Tuning a minibinder against bacterial DinB

The target is the bacterial damage-inducible protein DinB: MYHTVEEFLNHWDYESSETLKLLEGLTDASLPQPMYPGGRTLGRLAWHIAQTVPEMMNQTGLAVVGVDEHAPAPSTAAAIAQGYAVAAASLASEVQSKWTDASLVSTDPMYGFTWTKAESMTALISHQIHHRGQLTVLMRQAGLRVPGIYGPAQEEWAEFGMEPPAV

The starting design is a minibinder of 86 residues: SEQLSEELRENARELAKLALELGFDFEDVKNRGTEEDKQAVRETYAEFEEVLEKVEEGLKGVSSSVRRAVLRAPDLAVRLYEEFLQ

Here is the predicted structure of the unmutated complex.
């Protein structure tokens, strides 16, 4: 729960940079990797993460620049990463310029509920973290190197002079 | 927290729209590969550079955290364009 705009902006800076780090690791060839036969693909999951930023936060009255919630997923990893990066930067700019700490307790209709702006920001972060977990599994299944999030990846332990944990 | 001037906000928003357009221009080049598509990338990037200069000027004296937030997407667009030139 965010009590200040600064708390959110610092947290968003960290979390969005970590998400972008993963998206920059995607390749065009990896995008068709399905969760299961006929299921959501890596590319569509990544696109969904990018689409949610403007989709959710514009319901709070912001004007976040980002990819349209109805646009089909692109065939290039670069378009996905740029779509996310643009939306993440635009959200930070919109919150910085339009909200004060007092704004955070004001409410909006959200998905059939009434949420404070602080709750909407929390929901955005939580939704992104959830799907980001799915993203890392799919990236490994597609054969990509996956950088560590919240801790070293298996491949990174040597950079810290350590052995990776047993599997 | 630091509030951005109205001019900086408008330029940053324009920059975001151009960065988004540039991403789709790159997609067109990869999918179709025509000289028209490549020219669209160059033209969009030229506009992007003009607006980026205004944004960077507007960010003088702004805290490093705000500067980082505003410039992250533009910085990615620059890297993608450098790759396009190779």
């Amino acid at each position: 729960m965010y009590h200040t705009v600064e708390e959110f902006l610092n947290h968003w800076d960290y979390e969005s940079s970590e998400t972008l780090k993963l998206l920059e690791g995607l390749t065009d060839a990896s995008l068709p990797q399905p969760m299961y036969p006929g299921g959501r693909t890596l590319g569509r999951l990544a696109w969904h993460i990018a689409q949610t930023v403007p989709e959710m936060m514009n319901q709070t009255g912001l004007a976040v620049v980002g990819v349209d919630e109805h646009a089909p997923a692109p065939s290039t990893a670069a378009a996905i990463a740029q779509g996310y990066a643009v939306a993440a930067a635009s959200l930070a700019s919109e919150v910085q310029s339009k909200w004060t700490d007092a704004s955070l307790v004001s409410t909006d209709p959200m998905y059939g509920f009434t949420w404070t702006k602080a709750e909407s920001m929390t929901a955005l972060i939580s939704h992104q973290i959830h799907h980001r977990g799915q993203l890392t599994v799919l990236m490994r299944q597609a054969g990509l190197r996956v950088p560590g999030i919240y801790g070293p990846a298996q491949e990174e332990w040597a950079e810290f002079g350590m052995e990776p944990p047993a599997v | 927290s630091e509030q951005l001037s109205e001019e900086l906000r408008e330029n940053a928003r324009e920059l975001a729209k151009l960065a988004l357009e540039l991403g789709f221009d790159f997609e067109d080049v990869k999918n179709r590969g025509t000289e028209e598509d490549k020219q669209a990338v160059r033209e969009t990037y030229a506009e992007f550079e003009e607006v980026l200069e205004k944004v960077e000027e507007g960010l003088k004296g702004v805290s490093s955290s705000v500067r980082r937030a505003v410039l992250r997407a533009p910085d990615l667009a620059v890297r993608l364009y450098e790759e396009f030139l190779q």

The site centres on the DinB helix running from A78 to K98 and the loops beside it. The binder's first helix lies along target V65, G66 and the P74 to T76 loop. Its third helix rests on target A78 to V86 and forms salt bridges with target D13 and E24. All structures and outcomes here are computed rather than measured, so real binding may differ.

Claim: the A73->D design and the starting design are predicted to bind about equally. True or false?

Result: False; predicted binding is far worse, and the change is dropped. Binder A73, in the third helix, sits against target A85 and V86 while its backbone hydrogen-bonds to Q82. With aspartate, the binder has no reliable placement. A charged group probably fits badly against this close, nonpolar surface.

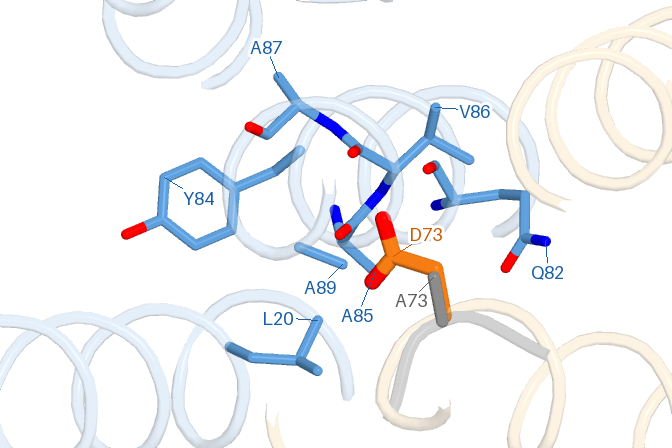
A73->D laid onto the earlier pose, with the old side chain gray, the new one orange and target residues, including Q82, A85 and V86, blue. The close-ups each come from a single predicted structure, whose polar contacts are dashed; a bond that most other predictions lack is treated as absent in the text.

How does the E27->Q design stack up against the starting design on predicted binding?

Result: Ahead of it, so the change is kept. Binder E27, in the first helix, touches target P74 and T76 and hydrogen-bonds to the side chain and backbone of S75. Glutamine preserves all this and adds a hydrogen bond to the backbone of target T76. Its amide can donate as well as accept hydrogen bonds, which may suit this loop better.

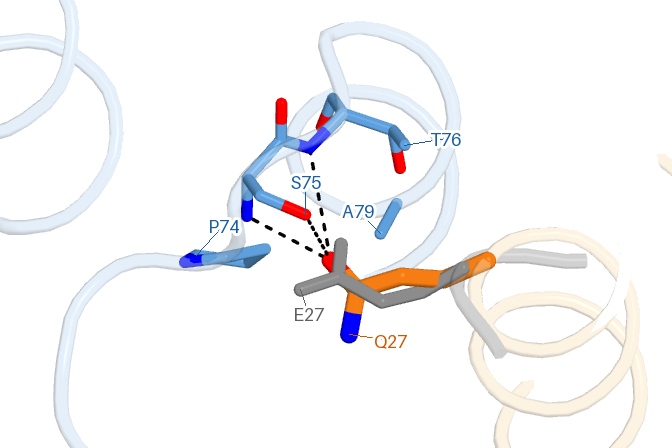
E27->Q beside target P74, S75 and T76.

Would you expect A16->L to favour or disfavour binding?

Result: It favours predicted binding and is carried forward. In the first helix, binder A16 touches target V65, whereas leucine reaches V86, A89 and S90. Binder R13 also gains a salt bridge with target E94. The added nonpolar packing seems to outweigh the contacts lost by binder Q3, A19 and V66.

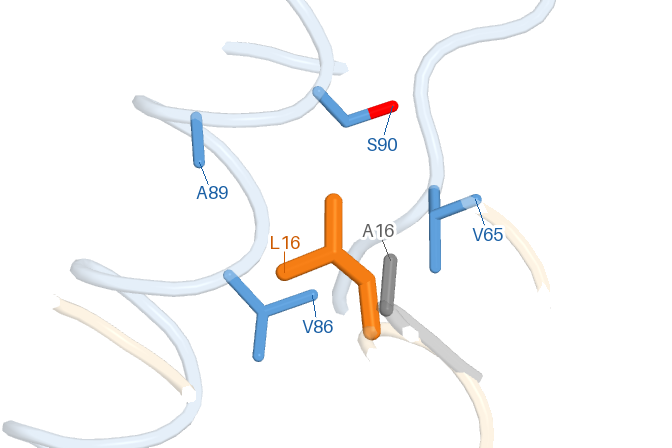
A16->L among target V65, V86, A89 and S90.

Is L80->Q predicted to strengthen or weaken binding?

Result: Neither; predicted binding stays about the same, and leucine remains. Binder L80, in the third helix, rests on target A78. Glutamine keeps that contact and hydrogen-bonds to the same residue's backbone. The new bond may only repay the cost of taking an amide out of water.

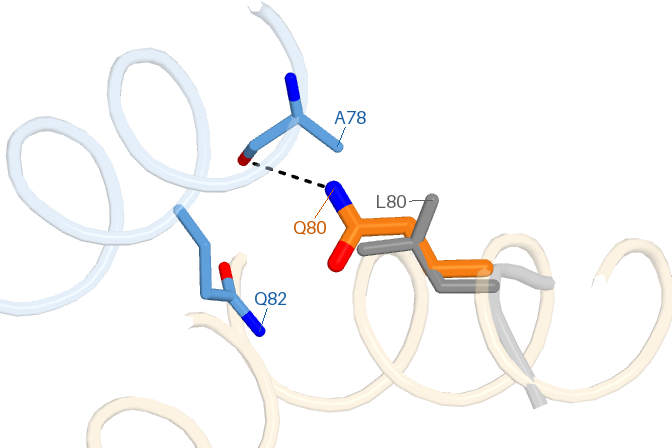
L80->Q near target A78 and Q82.

Would swapping the best design so far for the Q27->Y design improve predicted binding?

Result: No, it is a large setback, and glutamine stays. Tyrosine lies against target P74, S75 and T76 but makes none of glutamine's hydrogen bonds, and binder N31 loses its bond to target S75. Binder A19 regains a backbone bond to target Q82, apparently too little to compensate. The loop seems to need well-placed polar partners more than bulk.

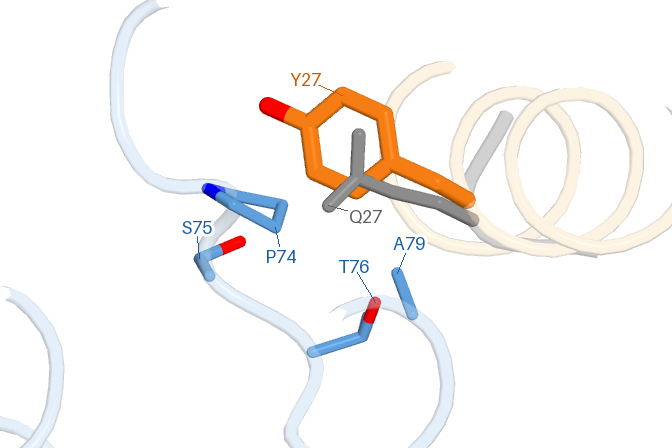
Q27->Y beside target P74, S75 and T76.

Does A73->M strengthen the modelled binding?

Result: No, modelled binding gets far weaker, so alanine stays. Where binder A73 nestles against target A85 and V86, methionine leaves no dependable model of the complex. Since a charged and a nonpolar replacement both fare badly, lack of room is a likelier shared cause than charge.

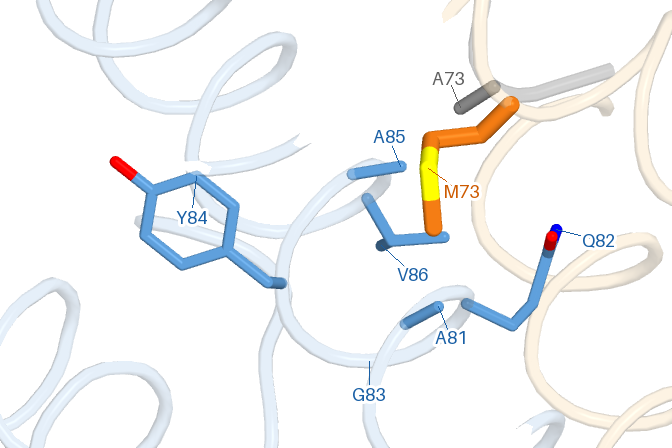
A73->M laid onto the earlier pose, near target Q82, A85 and V86.

Claim: the K17->L design and the best design so far are predicted to bind about equally. True or false?

Result: False; the new design is predicted to bind far worse, and lysine is retained. Both side chains touch target V65 from the binder's first helix, so the contacts do not explain the drop.

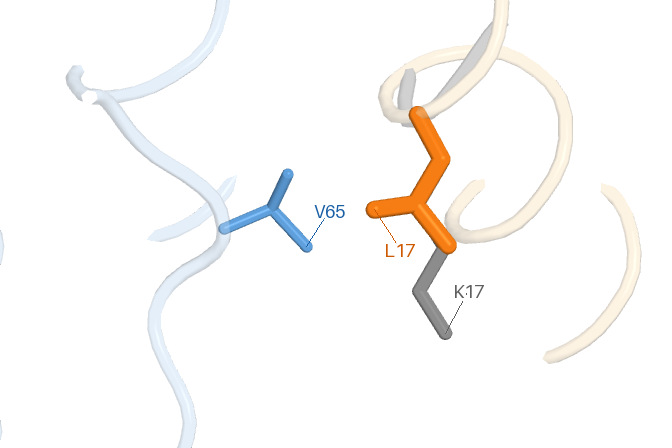
K17->L next to target V65.

How does the L16->K design compare with the best design so far on predicted binding?

Result: Far behind it, so leucine stays. Binder L16 covers target V86, A89 and S90, but with lysine the binder cannot be placed with any certainty. Burying a charge on this largely nonpolar patch is the probable cost.

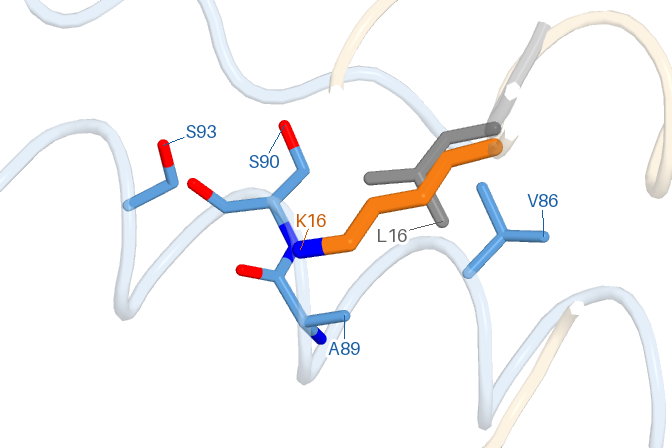
L16->K laid onto the earlier pose, near target V86, A89, S90 and S93.

Is E2->D expected to favour or disfavour binding?

Result: It does neither in the prediction, and E2 is kept. This residue, in the binder's opening loop, hydrogen-bonds to target Q96 through its backbone, which aspartate does too. Binder A19 recovers its bond to target Q82 without evident benefit.

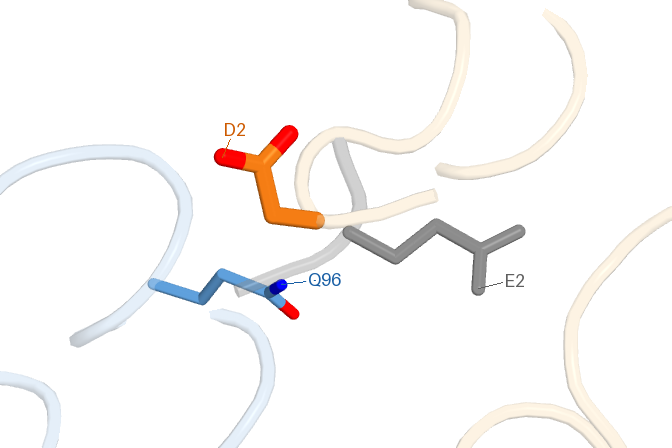
E2->D near target Q96.

Is Q27->R predicted to strengthen or weaken binding?

Result: It is predicted to weaken it greatly, and the change is discarded. Arginine still touches target P74 and T76, but the hydrogen bonds to S75 and T76 vanish, as they do with tyrosine. Although arginine is a good donor, it is probably too long to line up with this loop.

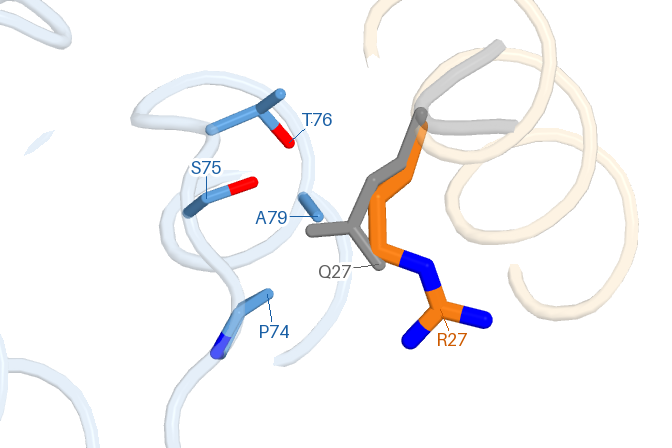
Q27->R beside target P74, S75 and T76.

Would trading the best design so far for the L4->F design improve predicted binding?

Result: Yes, it is an improvement, and the change is kept. Binder L4, in the opening loop, has no lasting contact with DinB. Phenylalanine lies against target S93, Q96 and S97, and its backbone hydrogen-bonds to that of Q96. Binder Q3 now touches target S97 and bonds to the backbones of S97 and W99, while binder R13 loses its salt bridge with target E94. The ring plausibly anchors a loose end of the binder.

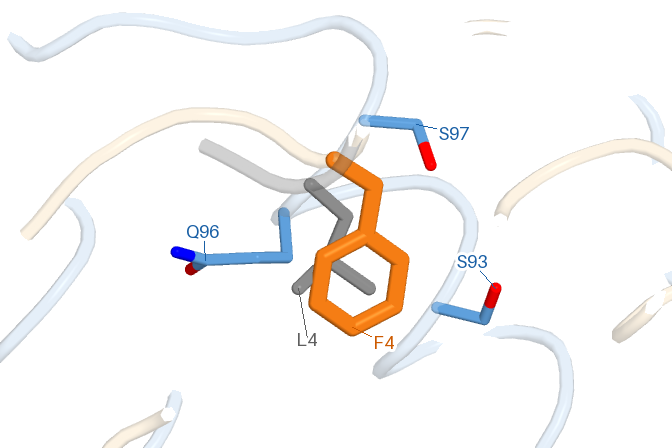
L4->F with the old binder laid onto the new pose, near target S93, Q96 and S97.

With F4 in place, does E2->D strengthen the modelled binding?

Result: No, modelled binding stays about the same, and E2 again remains. Either residue makes the backbone hydrogen bond to target Q96, so side-chain length seems unimportant here.

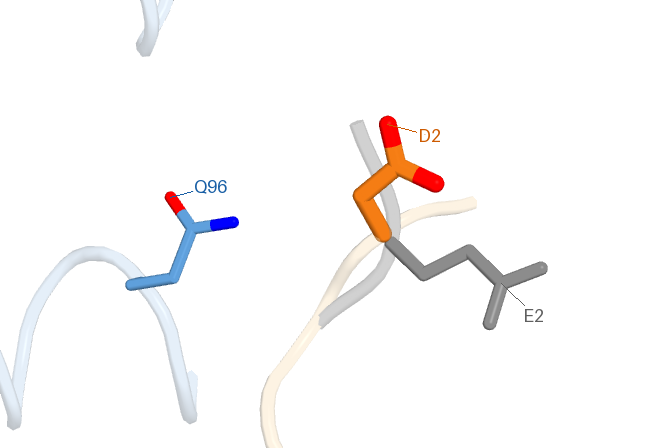
E2->D beside target Q96.

Claim: the A12->H design and the best design so far are predicted to bind about equally. True or false?

Result: True, about equally, so alanine is retained. Binder A12, in the first helix, only grazes target S93. Histidine contacts target A89 and S93 and hydrogen-bonds to the latter, while binder F24 and V70 also gain contacts. However, binder Q27 loses its contact with target P74 and its bond to the S75 backbone, and binder Q3 stops resting on target S97. The gains and losses may cancel.

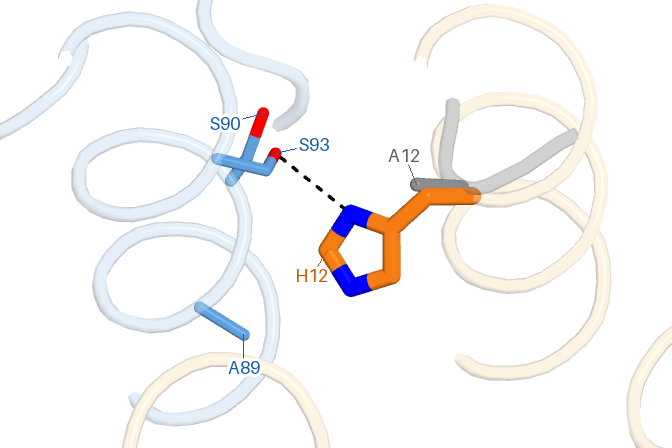
A12->H near target A89, S90 and S93.

Where does the E2->Q design stand against the best design so far on predicted binding?

Result: Roughly level, and the change is not adopted. The backbone hydrogen bond to target Q96 survives, though binder Q3 loses its packing against target S97. The charge at binder position 2 appears to matter little.

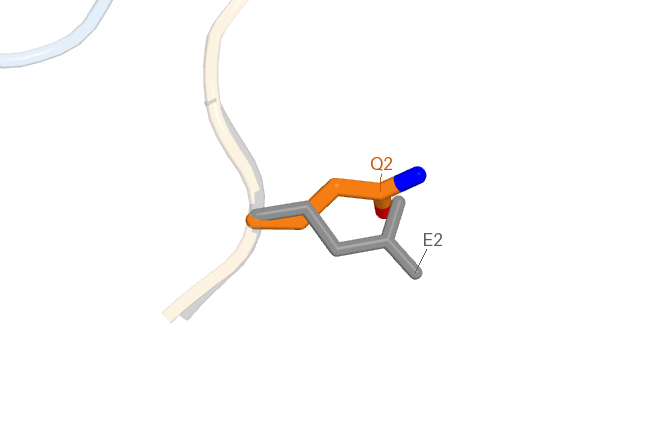
E2->Q, with no target residue close enough to be drawn.

Would you expect L20->Q to favour or disfavour binding?

Result: It does neither in the prediction, so leucine stays. Binder L20, in the first helix, touches target G66 and V86, while glutamine keeps only the V86 contact. This position may be exposed enough to tolerate a polar side chain.

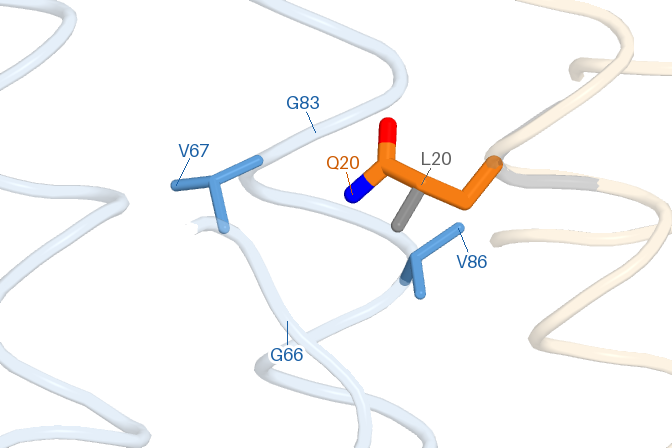
L20->Q among target G66, V67, G83 and V86.

The best design overall carries L4->F/A16->L/E27->Q. It is predicted to bind far better than the start, and its interface is modelled with confidence.

Its sequence is: SEQFSEELRENARELLKLALELGFDFQDVKNRGTEEDKQAVRETYAEFEEVLEKVEEGLKGVSSSVRRAVLRAPDLAVRLYEEFLQ

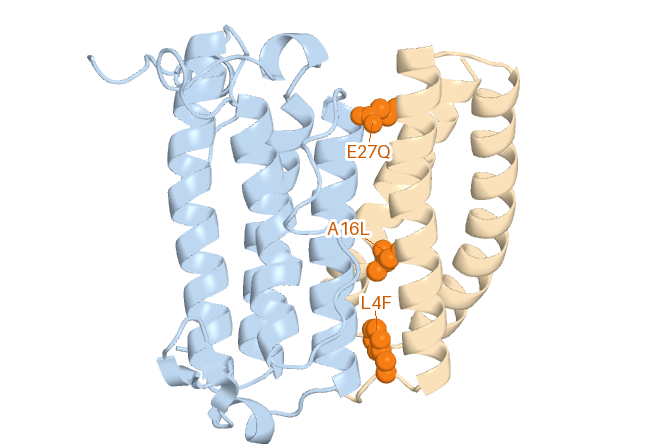
The final complex, with the target pale blue, the binder pale orange and the L4->F/A16->L/E27->Q side chains as orange spheres.

The predictions favour a binder that grips three separate parts of DinB. Phenylalanine at binder position 4 lies on target S93, Q96 and S97. Leucine at binder position 16 fills the largely nonpolar patch of target V65, V86, A89 and S90. Glutamine at binder position 27 offers a neutral amide that hydrogen-bonds to target S75 and T76. Around these, binder R9, K30, R68, R72 and R79 form salt bridges with acidic target residues, though no change tests their worth.

The predictions also favour keeping a small alanine at binder position 73 and, for unclear reasons, lysine over leucine at 17. They argue against larger side chains at 73, a charge like lysine's at 16, and bulky replacements at 27 that give up the loop's hydrogen bonds. Binder positions 2, 12, 20 and 80 tolerate the changes tried without gaining from them, even where a new hydrogen bond forms.